Client: The target is small ribosomal subunit protein bS6 from an Acidimicrobiaceae bacterium: MRLYEIVTIIDSALEDDQIKAIVDKIVDITKTGGGSLRHVDRWGRRRFAYEMADRWEGYYVIVEIEATPEIVAEINRTLSISDGVLRHKSVRITDKAIAARIPRPPRAPQSVAN

My starting nanobody, numbered sequentially, is: QVQLQESGGGLVQAGGSLRLSCAASGSLSSFLLSGWYRQAPGKEREFVAAIQRSGSTVYADSVKGRFTISRDNAKNTVYLQMNSLKPEDTAVYYCAVIVTIALGLDYWGQGTQVTVSS

Backbone model:
Amino acid sequence: MRLYEIVTIIDSALEDDQIKAIVDKIVDITKTGGGSLRHVDRWGRRRFAYEMADRWEGYYVIVEIEATPEIVAEINRTLSISDGVLRHKSVRITDKAIAARIPRPPRAPQSVAN
Amino acid sequence: QVQLQESGGGLVQAGGSLRLSCAASGSLSSFLLSGWYRQAPGKEREFVAAIQRSGSTVYADSVKGRFTISRDNAKNTVYLQMNSLKPEDTAVYYCAVIVTIALGLDYWGQGTQVTVSS
Repeated sequence: MRLYEIVTIIDSALEDDQIKAIVDKIVDITKTGGGSLRHVDRWGRRRFAYEMADRWEGYYVIVEIEATPEIVAEINRTLSISDGVLRHKSVRITDKAIAARIPRPPRAPQSVAN
Repeated sequence: QVQLQESGGGLVQAGGSLRLSCAASGSLSSFLLSGWYRQAPGKEREFVAAIQRSGSTVYADSVKGRFTISRDNAKNTVYLQMNSLKPEDTAVYYCAVIVTIALGLDYWGQGTQVTVSS
């Protein structure tokens, strides 16, 4: 089992039941494959500033799972064909990925630069 | 918005010890990871240590066996115990929290100076 972070951006115009159904797909695939759910964070409606040039406004859900690559591939396939999923991204959390991460200052990310 | 406040930096002789503290205004258990980075004059910022939501820890090779990261969720504080300090450890040390790697969302403090004299 490996640690993954899955970000899903969902059309905020969807009803709560529809949003829940999308999140439930992630949970069900994970559990059926023998993985485990470590954390679910529902940000709700967000407009992520760094991605504003791409206009990714939506309902943000962040899920942390322990899973196999095969579980993650099935989640990705399912989200790719799910109505109302605007974007999704899966990242494996490894010591190398953590070590390579250079945090930016909490500063004005787009106010003067592009 | 999360605010981070570092403390515990200062001047210390080689071979000595320091403990850095980072108090967070938000719940540390809600972040993917919390950690420490450092930047020496004329060098790029580099990773030092991190503690994941689960409590699992990661260290840069240059500090393994000498530095220990820990977390007190009740006090919402991350610590870096630095032992066997070397002049090469001289840097500004930054506390950071990473909310999500996938979106590149993180917060960090203003930094605290650590100076190790020979």

Where is the site?

Consultant: It spans target strands carrying E5, V7, H39, W43 and E64, a helix around D95 and I98, and nearby loops. All structures and outcomes here are computed, with no laboratory measurement behind them.

Client: How does S30Y/V99A affect affinity?

Consultant: Predicted affinity decreases. In CDR1, Y30 leans on target H39 and D41, which serine only grazes. In CDR3, A99 still meets target W43, but binder T100 loses its hydrogen bond to target E5. Either replacement could be responsible.

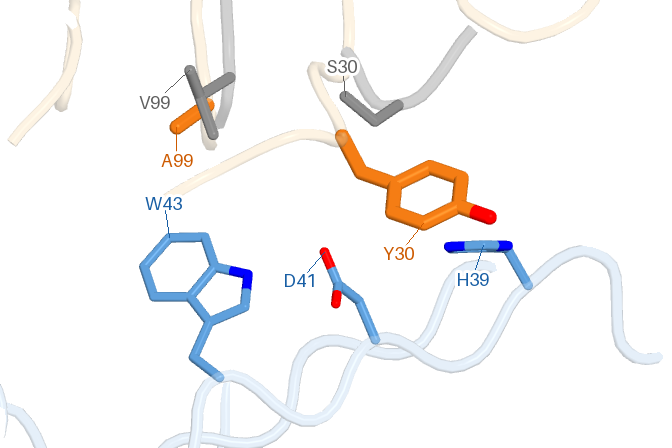
S30Y/V99A near target H39, D41 and W43, with old side chains gray, new ones orange and target residues blue. Only one of the repeated predictions is pictured each time, with dashes for its possible hydrogen bonds; the text counts only contacts that most of the models share.

Client: Does R53K improve binding?

Consultant: No, predicted binding is far worse. R53 in CDR2 lies against target H39 and forms a salt bridge with E64. Lysine yields no reliable pose, suggesting that charge alone cannot replace arginine's reach and flat guanidinium group.

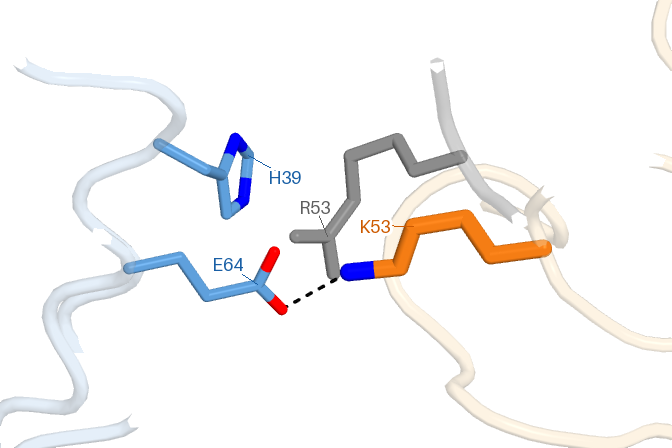
R53K with target H39 and E64.

Client: Is R53Y/D106Y worth synthesizing for tighter binding?

Consultant: No, it is predicted to bind worse. Y53 trades target H39 and E64 for L3 and a hydrogen bond to R38. In CDR3, Y106 keeps target P103 but drops the salt bridge to R101, and the pose moves. Losing either charge pair might matter.

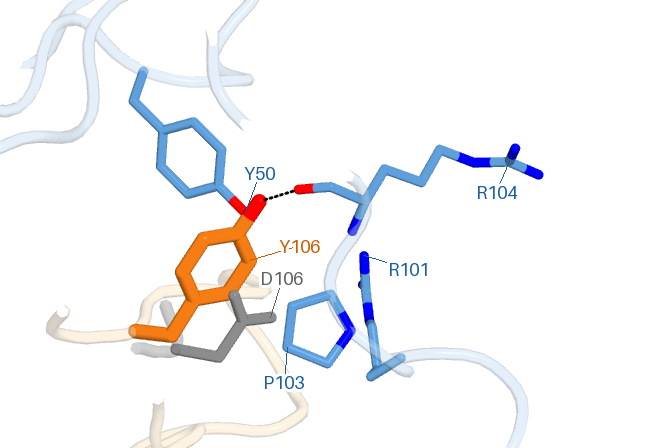
D106Y with target Y50, R101, P103 and R104.

Client: What is the expected outcome of T100S?

Consultant: Probably improved binding, so this mutant becomes the baseline. Serine keeps the hydrogen bond to target E5 while releasing W43, and binder A102 gains target V91. Shedding the methyl may let CDR3 settle against the strands.

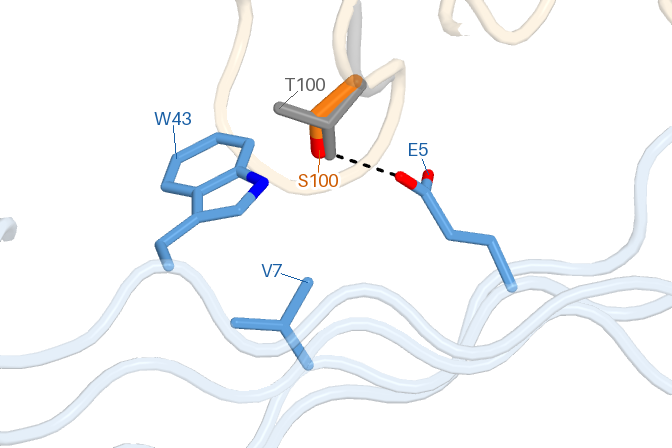
T100S with target E5, V7 and W43.

Client: Does L105V disrupt association?

Consultant: No, predicted association is about the same, so the baseline keeps leucine. Valine preserves this CDR3 position's contacts with target W43 and F48 and adds P109. Either aliphatic side chain seems to suit those rings.

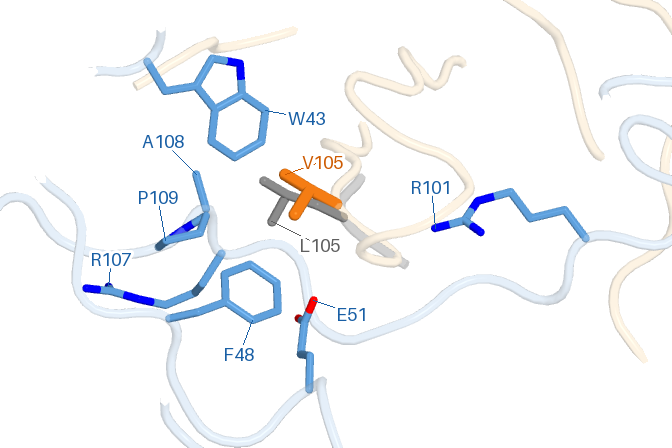
L105V with target W43, F48 and P109.

Client: What does G104T/L105G do to affinity?

Consultant: Predicted affinity falls. T104 touches target R101 without glycine's backbone hydrogen bond, G105 abandons target W43 and F48, and the binder shifts. Uncovering those rings is a plausible cost, though the replacements are not separated.

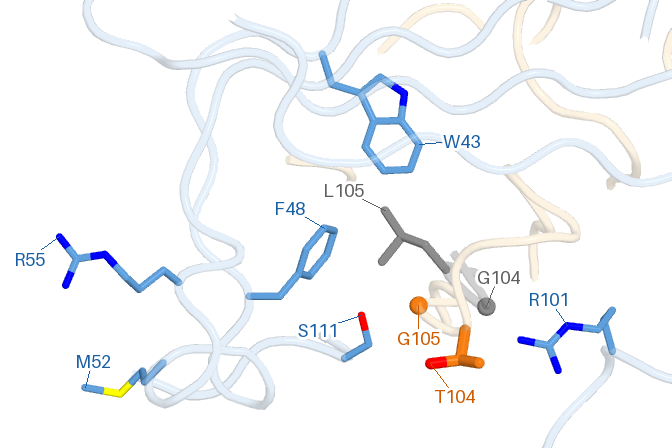
G104T/L105G with target W43, F48 and R101.

Client: Does L103N improve binding?

Consultant: No, predicted binding worsens. Leucine in CDR3 nestles among target V7, W43 and Y60. Asparagine keeps V7 but exchanges the others for Y50 as the pose changes. A polar amide probably suits this hydrophobic pocket poorly.

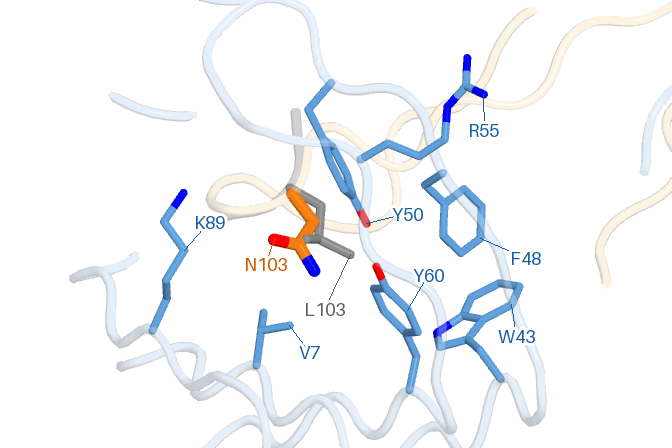
L103N with target V7, W43, Y50 and Y60.

Client: Is L32Y worth making?

Consultant: No, expect weaker binding. This CDR1 position retains target I93 and adds E64, but the binder moves, losing its framework F47 contact with target A99 and its G104 hydrogen bond to target R101. The ring may be too bulky.

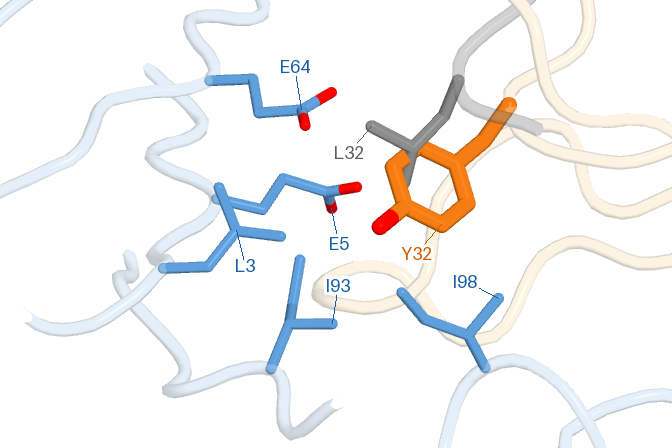
L32Y with target E64 and I93.

Client: What should I expect from S54D/I98W?

Consultant: Probably diminished binding. In CDR2, D54 turns a hydrogen bond with target R38 into a salt bridge. In CDR3, tryptophan rests against target R101, as isoleucine does. These contacts leave the decline unexplained.

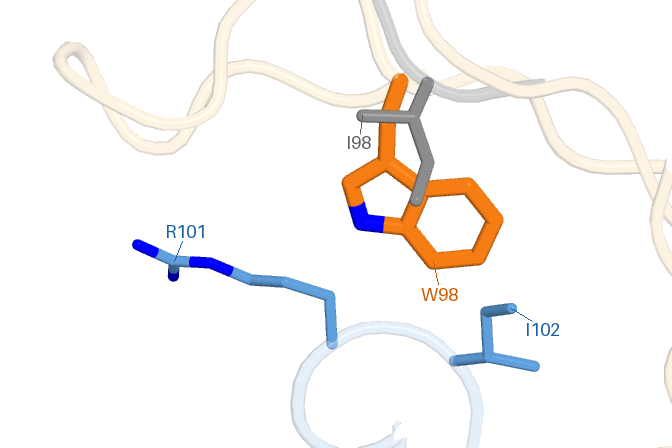
Binder I98W with target R101 and I102.

Client: Does L103W disrupt association?

Consultant: Yes, predicted association weakens. Tryptophan keeps target V7 and Y60 and reaches I9 and F48, but loses W43. Asparagine loses W43 too, so leucine's shape may matter as much as its hydrophobicity.

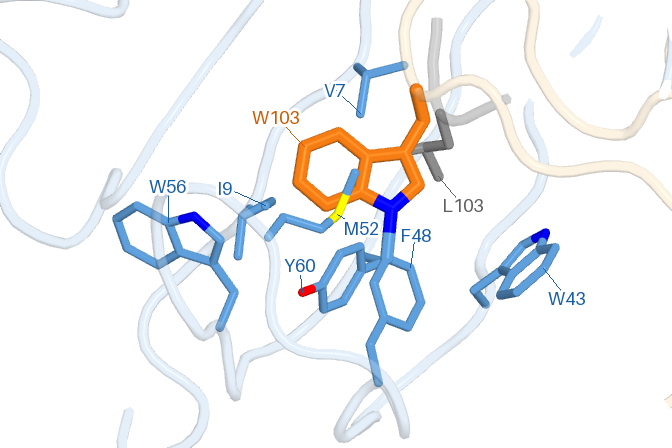
L103W with target V7, I9, W43, F48 and Y60.

Client: Evaluate the effect of S100N/L105V on affinity.

Consultant: Predicted affinity decreases. N100 meets target W43 and I62 but gives up the E5 hydrogen bond, while V105 holds only W43. Since L105V alone is neutral, the missing hydroxyl is the likelier cause.

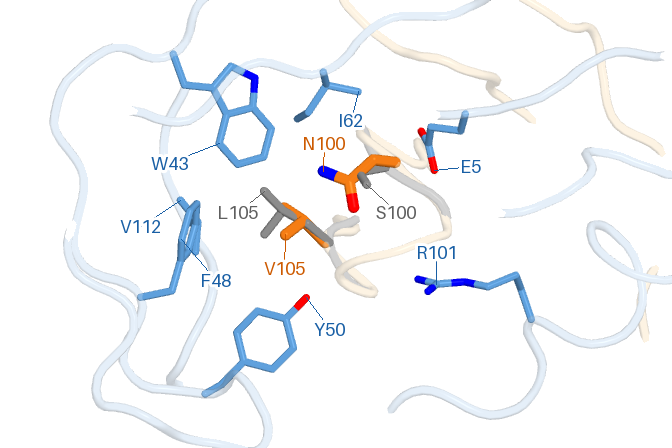
S100N/L105V with target E5, W43, F48 and I62.

Client: Does V58N/V99L/I101L/D106S improve binding?

Consultant: Yes, predicted binding improves, and the baseline takes all four. In CDR3, L101 keeps its backbone hydrogen bond to target E5 and extends from I93 to A97, I98 and R101. L99 stays on target W43, and S106 swaps the target R101 salt bridge for a hydrogen bond to its backbone. In CDR2, N58 lets go of target D95. The pose shifts, bringing binder L28 onto target W43 and R46. No single replacement can take the credit.

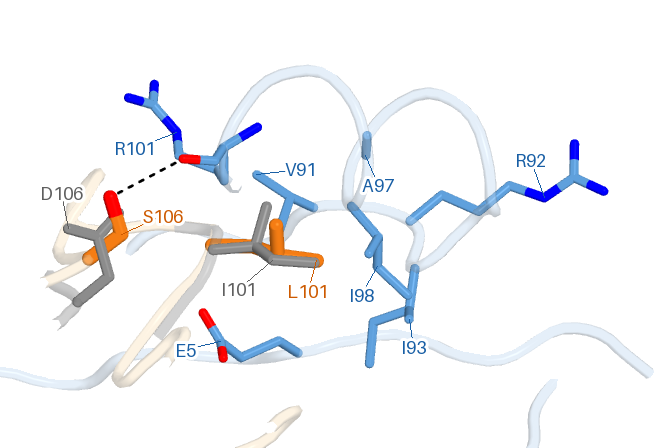
I101L/D106S with target E5, I93, A97, I98 and R101.

Client: Is L33S/G104Q worth synthesizing?

Consultant: Likely so: predicted binding improves, making this mutant the baseline. S33 in CDR1 still touches target I98, while Q104 finds no lasting partner where glycine only brushes target R101. The gain may come from repositioning, as framework Y37 now hydrogen-bonds to the backbone of target I98 and framework E44 pairs with target R101.

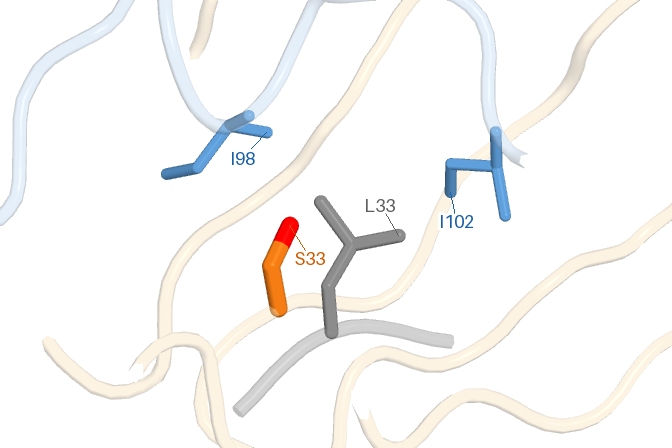
L33S with target I98 and I102.

Client: What is the expected outcome of S30Y alone?

Consultant: Probably much diminished binding. Serine in this baseline hydrogen-bonds to target H39, whereas tyrosine merely rests against it. The salt bridge from binder E44 to target R101 also disappears. A small polar side chain seems to fit better here.

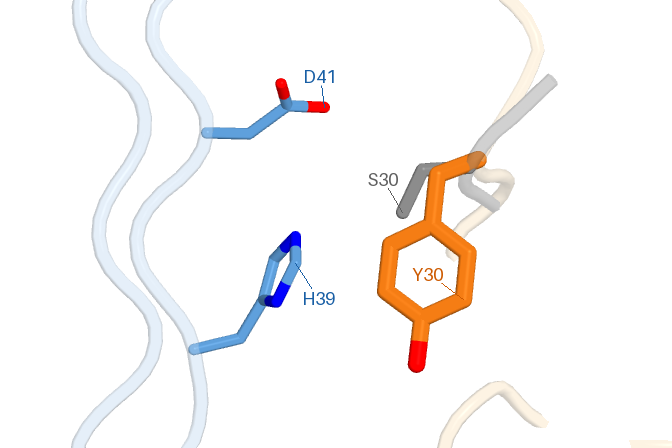
S30Y with target H39 and D41.

Client: Does S30R/L32F/N58K/L101Y disrupt association?

Consultant: Yes, severely in the prediction. R30 loses the hydrogen bond to target H39, and F32 leaves target I93 and I98. Y101 keeps target E5 and I93 but trades A97 for I98. N58, back beside target D95 in the baseline, becomes a lysine that forms a salt bridge there. The CDR1 losses may outweigh that gain, though the causes are entangled.

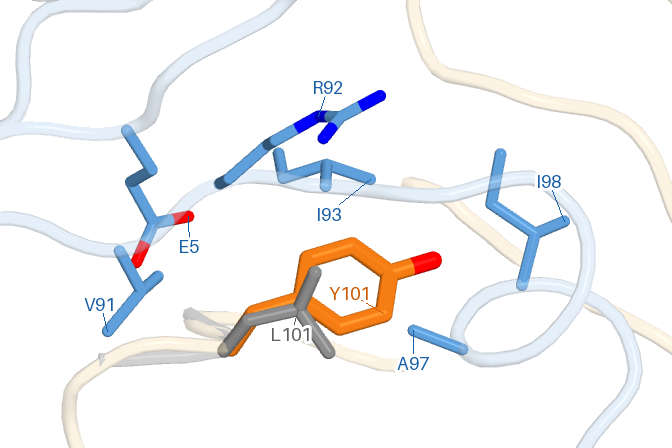
L101Y with target E5, I93, A97 and I98.

Client: How does S106G affect affinity?

Consultant: There is no discernible predicted effect, so serine stays. Glycine exchanges contact with target I102 for a hydrogen bond between its backbone and that of target R104. Binder E44 loses its salt bridge while binder L101 and Q104 gain target R101, so the changes may cancel.

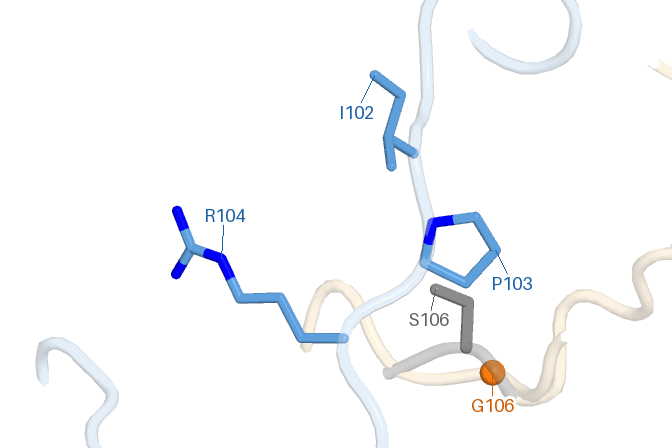
S106G with target I102, P103 and R104.

Client: Does Q52R improve binding?

Consultant: Yes, predicted binding improves, and the baseline adopts it. This CDR2 position keeps target I98 while its hydrogen bond to D95 becomes a salt bridge. Arginine plausibly serves both, offering a long nonpolar stem and a positive tip.

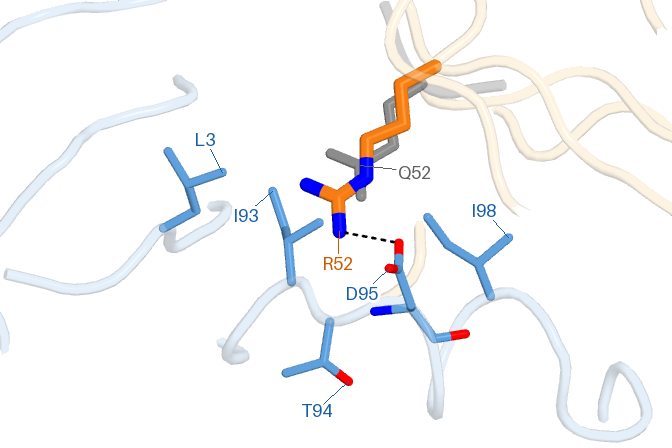
Q52R with target D95 and I98.

Client: Which design is best overall?

Consultant: The one carrying L33S/Q52R/V58N/V99L/T100S/I101L/G104Q/D106S, with a confidently modelled interface and far better predicted binding than the start: QVQLQESGGGLVQAGGSLRLSCAASGSLSSFLSSGWYRQAPGKEREFVAAIRRSGSTNYADSVKGRFTISRDNAKNTVYLQMNSLKPEDTAVYYCAVILSLALQLSYWGQGTQVTVSS

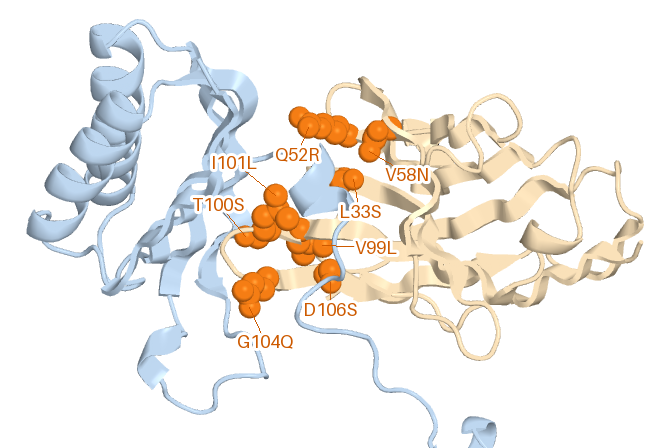
The final complex, with the target pale blue, the binder pale orange and side chains differing from the start as orange spheres.

Client: What does this target want from a binder?

Consultant: The predictions favor a CDR3 anchored by hydrogen bonds to target E5, through a small hydroxyl at binder position 100 and the backbone of 101 and 102. Aliphatic side chains surround that anchor: leucine at 103 for target V7, W43 and Y60, leucine or valine at 105 for W43 and F48, and leucines at 32 and 101 for I93. They also favor binder arginines at 52 and 53, facing target D95 and E64, and serine at 30 beside target H39.

They disfavor tyrosine at binder positions 30 and 32, lysine at 53, and asparagine or tryptophan at 103. Mutants that remove the hydroxyl at 100 or the side chain at 105 also fare worse, though alongside other replacements. An added contact or salt bridge is no guarantee of better predicted binding, particularly when established contacts are lost.